# Mutations in a minibinder against an archaeal DNA methyltransferase

The target was an archaeal O-6-methylguanine DNA methyltransferase, a protein that repairs alkylated guanine in DNA. The site combined a largely nonpolar helical surface, flanked by lysines, with loops bearing polar and aromatic side chains.

Target sequence: MWLKVVKMNLYGFEVKVVFLVNANIVLAYAWHYDEKRALNHLNKIKKFHNLKGYVKKSNKLEAWLKKKIEETVIDGMEFDLPEFNYKNKLVYENIIKISKGKTATYAQIAKKSKVKYTELLATLMKNPFQVLIPCHRLLTNKGTLFGFYPLGKEVKRKLLELEGVRLKR

Starting minibinder, 79 residues: SDALYDAFIPALRELAKQKEKSDPDMSELLRKLAKDAADEQKKGEDPEKFIKLVLESIKAMFDDSEEVLDALEKAVRNN

In silico complex, binder last:
């Protein structure tokens, strides 16, 4: 298994992306500004969801992900979450239903998903398909960004602007 | 033991009060985490595991959290 350093441009942000794969199915991906942190984050996602798979880097998977992100952010398509037993799956399902150009609050998702705030935060940190499960569409009750682990809230701001959401400066 | 919860929960509430005007979103989050902590305490859940999860979540989810994290860590470490 040969590892290639793969850079992905996410609307002006250069990131490193790694994938967790089983039987030719992508189970999760993680990204960060460097490979070591991306791998560390992927391992945390794998552990949280008790996923079985191997780490893979591939230009084909990066191209696939870039296309899926454009489908979500530009075309407004809903992501079909793979049929695995992701922890707190209802949280991800409720986030997927937030349309391009719309937002929801963290409180709304926690209530709808019947989870406590601490569990919501843990679940968001372990999003197996960040952006495809559009956690960037979550705001505070006051309409602020709060944060966007692991890439930072300026990535979240850019994604929302591309989706036509007006944000306070 | 209840000693860690007895330090952590008031620390969350005091920080929420301090942030009420300057950072109302952080204040509201801290109040909700305090409520979750009180519920976990009633269940008898392991305070060290829960506190670690809260601190890691704040650190990971919020870019401007160092002051809050430092205050919470000090409150727990003194117990």
């Amino acid at each position: 298994m040969w590892l290639k350093v793969v850079k992905m441009n996410l609307y002006g942000f250069e990131v490193k992306v790694v994938f967790l794969v089983n039987a030719n199915i992508v189970l999760a991906y993680a990204w960060h500004y460097d490979e070591k942190r991306a791998l560390n984050h992927l391992n945390k996602i794998k552990k949280f969801h008790n996923l079985k798979g191997y780490v893979k880097k591939s230009n084909k998977l990066e191209a696939w992900l870039k296309k899926k992100i454009e489908e979500t952010v530009i075309d407004g398509m809903e992501f079909d979450l793979p049929e695995f037993n992701y922890k707190n799956k209802l949280v991800y399902e409720n986030i997927i239903k937030i349309s391009k150009g719309k937002t929801a609050t963290y409180a709304q998702i926690a209530k709808k998903s019947k989870v406590k705030y601490t569990e919501l935060l843990a679940t968001l940190m372990k999003n197996p398909f960040q952006v495809l499960i559009p956690c960037h569409r979550l705001l505070t009750n006051k309409g602020t960004l709060f944060g966007f682990y692991p890439l930072g809230k300026e990535v979240k701001r850019k994604l929302l602007e591309l989706e036509g959401v007006r944000l306070k400066r | 033991s209840d000693a860690l919860y007895d330090a952590f929960i008031p620390a969350l509430r005091e920080l929420a009060k301090q942030k009420e005007k300057s950072d109302p979103d952080m204040s509201e989050l801290l109040r909700k985490l305090a409520k979750d902590a009180a519920d976990e305490q009633k269940k008898g859940e392991d305070p060290e595991k829960f506190i670690k999860l809260v601190l890691e979540s704040i650190k990971a989810m919020f870019d401007d959290s160092e002051e809050v994290l430092d205050a919470l860590e000090k409150a727990v470490r003194n117990n």

All structures and outcomes here were computed from models of the interface, and none was measured. The binder faced the site with its second and third helices. Each variant was made from, and compared with, the best design up to that point, called the working design.

## Tyrosines in place of Lys32 and Met61

Binder Lys32, in helix 2, rested against target Tyr117, while Met61, in helix 3, only grazed target Leu121, Met125, Phe146 and Gly147. With tyrosine at both positions, the variant ranked better and became the working design. Tyr32 lay against target Ala107 and Tyr117, Tyr61 packed where methionine had grazed, and binder Glu28 gained packing against target Asn141. The rings probably filled the interface better, though this variant could not separate their contributions.

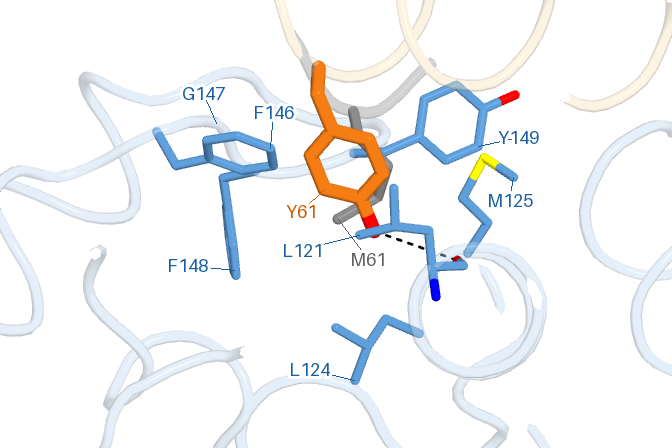
Tyrosine (orange) in place of Met61 (gray), with target residues in blue, including Leu121, Met125 and Phe146. These views use one predicted model apiece and draw its polar contacts as dashes; a bond that most other predictions lack is treated as absent in the text.

## Leucine in place of Glu40

Binder Glu40, in helix 2, formed a salt bridge with target Lys116. Leucine improved predicted binding and was kept. It made no steady target contact itself, but binder Asp39 took over the salt bridge, binder Leu53 met target Ala122, and binder Glu28 met target Thr140. The benefit may therefore have come indirectly, from a small adjustment in how the helices sat.

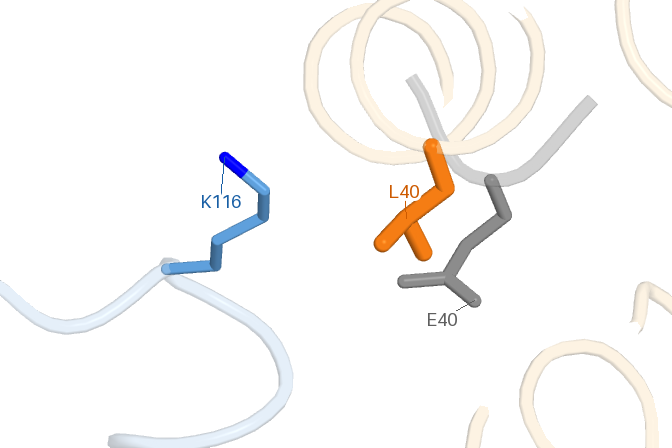
Leucine in place of Glu40, with target Lys116.

## Alanine in place of Ser27, isoleucine in place of Ser57

Binder Ser27, in helix 2, had no lasting target contact, and Ser57, in helix 3, just brushed target Leu121 and Met125. The pair of mutations came out far ahead in the prediction, and both were carried forward. Ala27 stayed off the interface, whereas Ile57 nestled against target Thr118 and Leu121. Binder Glu56 and Ala60 gained packing against target Met125, while binder Asp36 lost its packing against target Tyr117. Better nonpolar burial by isoleucine was a likely reason, although alanine may also have stabilized its helix.

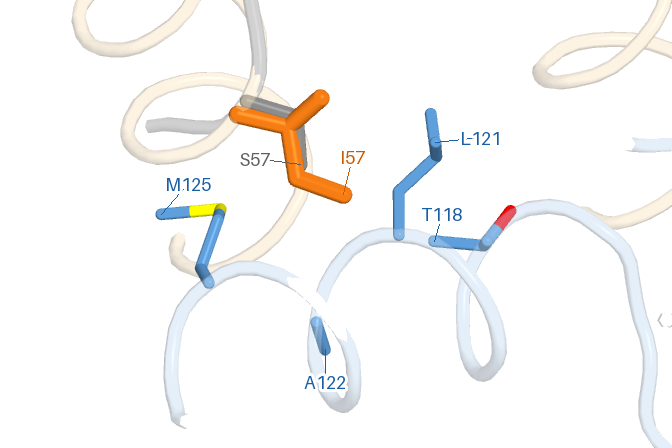
Isoleucine in place of Ser57, with target Thr118, Leu121, Ala122 and Met125.

## Glutamine in place of Tyr32, isoleucine in place of Phe62

In the working design, Tyr32 now hydrogen-bonded to target Asn141 besides lying against Tyr117, and the binder's loop residue Phe62 touched target Phe146. This variant ranked worse and was dropped. Gln32 retained the Tyr117 contact without the hydrogen bond, and Ile62 scarcely reached Phe146. Losing either ring could have been responsible.

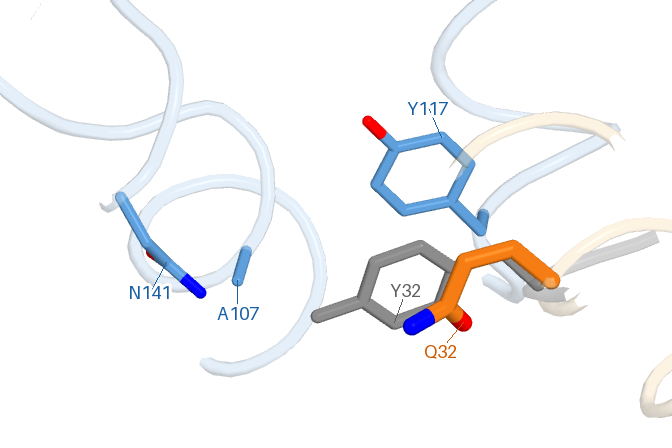
Glutamine in place of Tyr32, with target Ala107, Tyr117 and Asn141.

## Leucine in place of Tyr32

Here the only mutation was at binder Tyr32, which spanned target Tyr117 and Asn141. Predicted binding was much weaker, so tyrosine stayed. Leucine still met Tyr117 but could not hydrogen-bond to Asn141, and binder Asp25 lost its packing against target Phe146. Nonpolar contact alone appeared insufficient here.

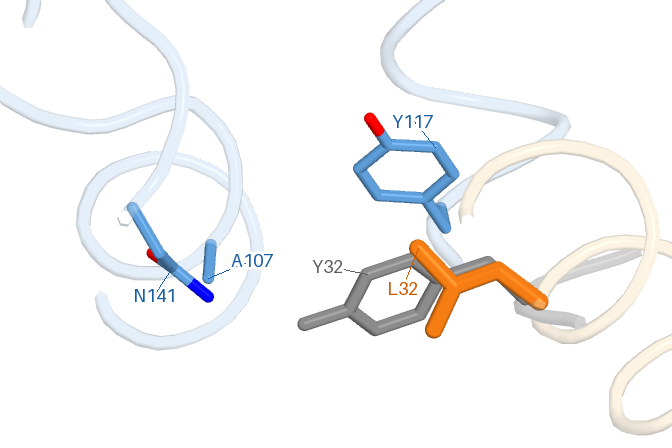
Leucine in place of Tyr32, with target Ala107, Tyr117 and Asn141.

## Isoleucine in place of Tyr32

A beta-branched side chain replaced the same binder tyrosine, the partner of target Tyr117 and Asn141. The variant fell far behind in the prediction and was discarded. Like leucine, isoleucine preserved only the Tyr117 contact, suggesting again that tyrosine's reach, ring or hydroxyl mattered.

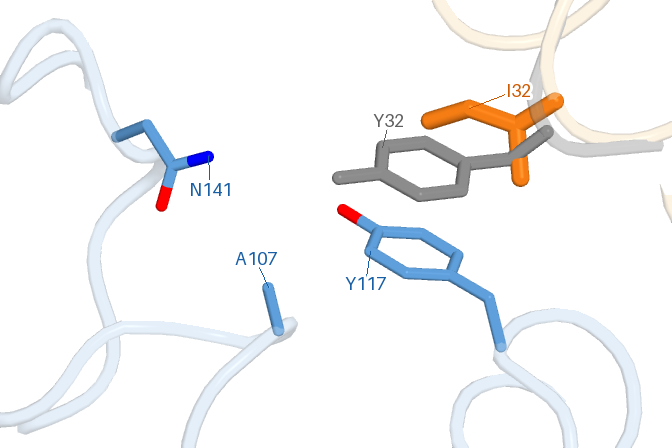
Isoleucine in place of Tyr32, with target Ala107, Tyr117 and Asn141.

## Methionine in place of Tyr61

Binder Tyr61 covered target Leu121, Met125, Phe146, Gly147 and Tyr149. Restoring methionine was predicted to be tolerated, with essentially no change in rank, and the working design kept tyrosine. Met61 packed against Phe146 and Gly147 and made a backbone-to-backbone hydrogen bond with Gly147, perhaps offsetting its smaller footprint. This hinted that the earlier double-tyrosine gain owed more to position 32, although the surrounding design had since changed.

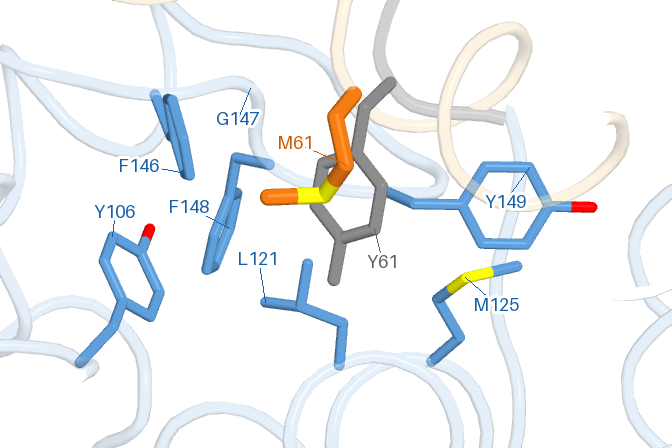
Methionine in place of Tyr61, with target residues including Leu121, Met125, Phe146, Gly147 and Tyr149.

## Histidine in place of Asp36

Binder Asp36, in helix 2, touched target Lys116 and hydrogen-bonded to the backbone of Tyr117 and Thr118 and to the Thr118 side chain. Histidine was predicted to be severely damaging and was not kept. The binder could no longer be placed reliably, so its new contacts were unknown. A small carboxylate suits the exposed backbone amides at the start of a helix, and a bulky, mostly neutral ring probably could not cap the target's helix in that way.

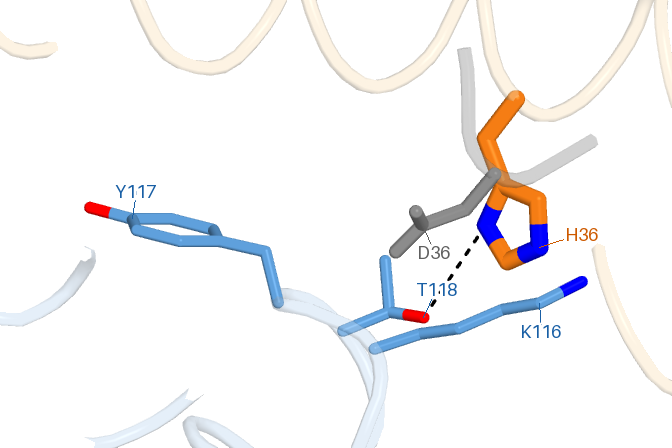
Histidine in place of Asp36, with target Lys116, Tyr117 and Thr118.

## Arginine in place of Tyr32

This mutation put a long, positive side chain where binder Tyr32 had contacted target Tyr117 and Asn141. Predicted binding was reduced, and the working design stood. Arginine lay against Tyr117 without bonding to Asn141. Its length and flat polar end may have imitated tyrosine in part, which would explain a smaller loss than with leucine or isoleucine.

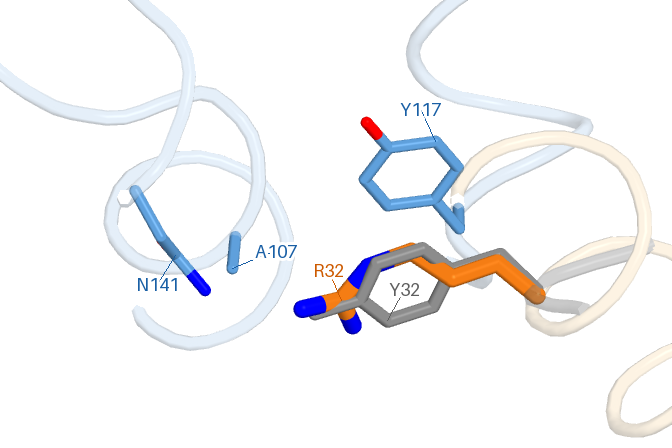
Arginine in place of Tyr32, with target Ala107, Tyr117 and Asn141.

## Arginine in place of Asp25, tyrosine in place of Glu28

Early in helix 2, binder Asp25 hydrogen-bonded to target Thr144 and touched Phe146, while binder Glu28 skimmed target Tyr117, Thr140 and Asn141. The variant ranked worse, and neither mutation was retained. Arg25 still touched Phe146 and bonded to its backbone, but lost Thr144 and sat near target Lys153. Tyr28 engaged no more than glutamate had. Charge repulsion and the lost bond were plausible causes, though neither mutation was tested alone.

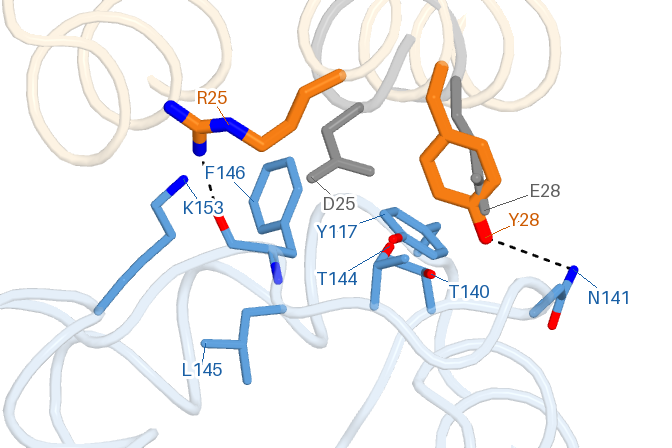
Arginine in place of Asp25 and tyrosine in place of Glu28, with target residues including Asn141, Thr144, Phe146 and Lys153.

## Phenylalanine in place of Leu29, glycine in place of Tyr32

In helix 2, binder Leu29 leaned on target Phe146, and Tyr32 engaged target Tyr117 and Asn141. Together the mutations greatly weakened predicted binding and were set aside. Phe29 reached target Tyr117 and Leu121 as well as Phe146, but Gly32 made no stable contact, and binder Asp36 and Asp39 both lost hold of target Lys116. Removing tyrosine, and perhaps loosening the helix with glycine, may have outweighed any benefit from phenylalanine.

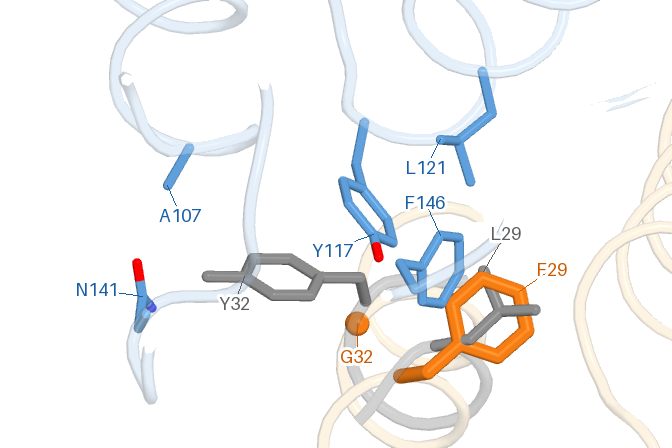
Phenylalanine in place of Leu29 and glycine in place of Tyr32, with target residues including Tyr117, Leu121, Asn141 and Phe146.

## Serine in place of Asp36

Serine offered a shorter, neutral side chain where binder Asp36 hydrogen-bonded to target Tyr117 and Thr118. It ranked far worse, so aspartate remained. Ser36 made only glancing contact with Thr118. Binder Tyr32, Leu33 and Asp39 lost their respective links to target Asn141, Thr118 and Lys116, although binder Tyr61 gained a hydrogen bond to the backbone of target Leu121. The spread of losses suggested that aspartate held much of helix 2 in position.

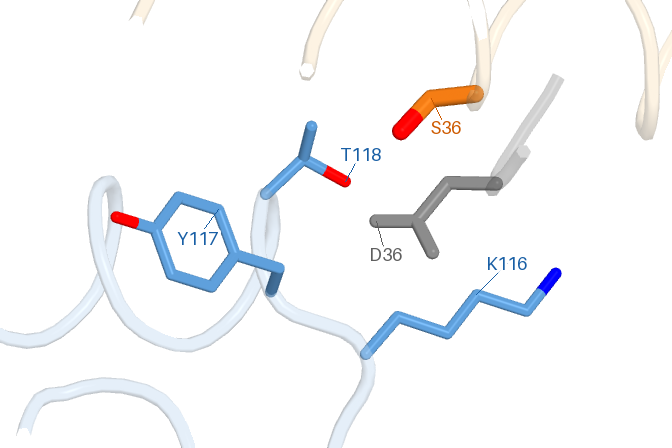
Serine in place of Asp36, with target Lys116, Tyr117 and Thr118.

## Asparagine in place of Asp36, isoleucine in place of Glu56

Binder Asp36 bonded to target Tyr117 and Thr118, while Glu56, in helix 3, touched target Met125 and formed a salt bridge with Lys126. The variant came out far behind in the prediction and was dropped. Its placement on the target was too uncertain to assign contacts. Loss of the carboxylate at position 36 fitted the histidine and serine results, but removing the salt bridge could also have contributed.

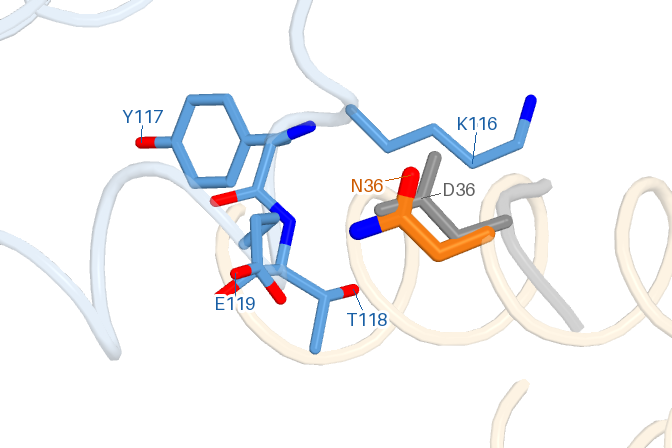
Asparagine in place of Asp36, with the variant laid onto the earlier design's pose beside target Lys116, Tyr117, Thr118 and Glu119.

## Phenylalanine in place of Ala60

Binder Ala60, in helix 3, sat against target Met125 and Tyr149. With phenylalanine, predicted binding was weaker, and alanine was retained. The ring touched the same residues, so the contacts did not explain the loss.

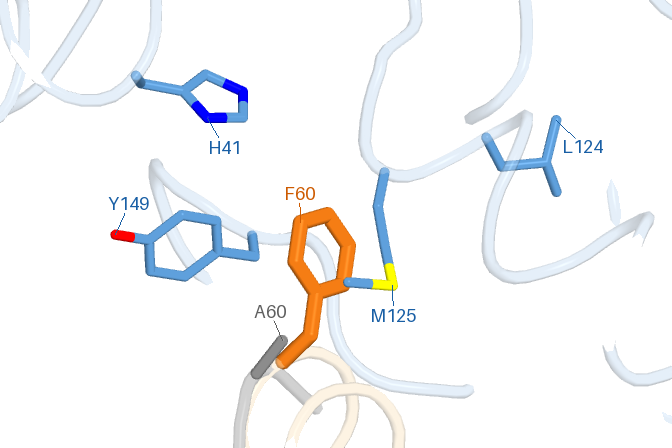
Phenylalanine in place of Ala60, with target His41, Leu124, Met125 and Tyr149.

## Histidine in place of Ile57

Binder Ile57 fitted against target Thr118 and Leu121. Histidine ranked far worse and was not adopted. No dependable bound arrangement emerged. Since polar serine had also engaged poorly here, the position probably favored a nonpolar side chain of isoleucine's shape.

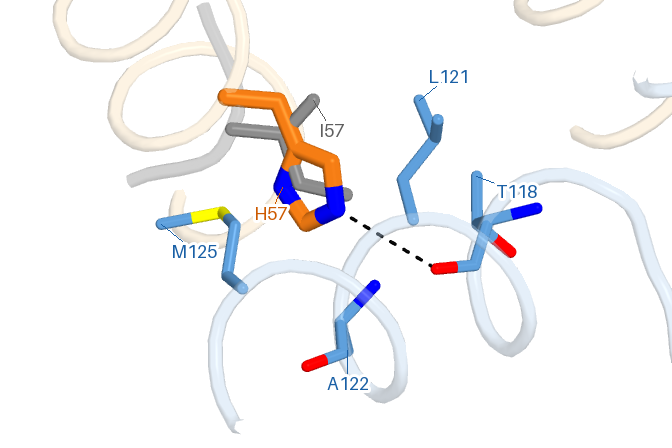
Histidine in place of Ile57, with target Thr118, Leu121, Ala122 and Met125.

## The resulting design

The best design overall was the third variant, carrying Ala27, Tyr32, Leu40, Ile57 and Tyr61. It ranked far better than the start and had a confidently predicted interface, in which Leu40 now rested against target Lys116.

Final sequence: SDALYDAFIPALRELAKQKEKSDPDMAELLRYLAKDAADLQKKGEDPEKFIKLVLEIIKAYFDDSEEVLDALEKAVRNN

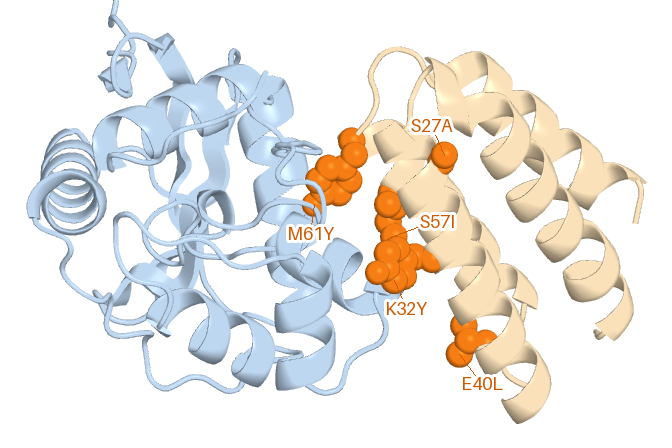
The whole final complex, with the target pale blue, the binder pale orange and side chains that differ from the start as orange spheres.

## What the predictions favored

On binder helix 2, the predictions favored aspartate at position 36 to cap the target helix at Tyr117 and Thr118, and tyrosine at 32 to span target Tyr117 and Asn141. Every variant that replaced either fell behind. Leucine was preferred to glutamate at 40, with binder Asp39 pairing with target Lys116.

On helix 3, they favored nonpolar isoleucine at 57 against target Thr118 and Leu121, and small alanine at 60 against target Met125 and Tyr149. Position 61 accepted tyrosine or methionine. Binder Asp25, Leu29 and Phe62 gathered around target Phe146, and binder Glu56 paired with target Lys126, but these were mutated only alongside other positions, so their individual needs remained uncertain.

The predictions argued against aliphatic side chains at 32, loss of the carboxylate at 36, histidine at 57 and a large ring at 60. More tentatively, they disfavored glycine at 32 and a positive charge at 25, near target Lys153.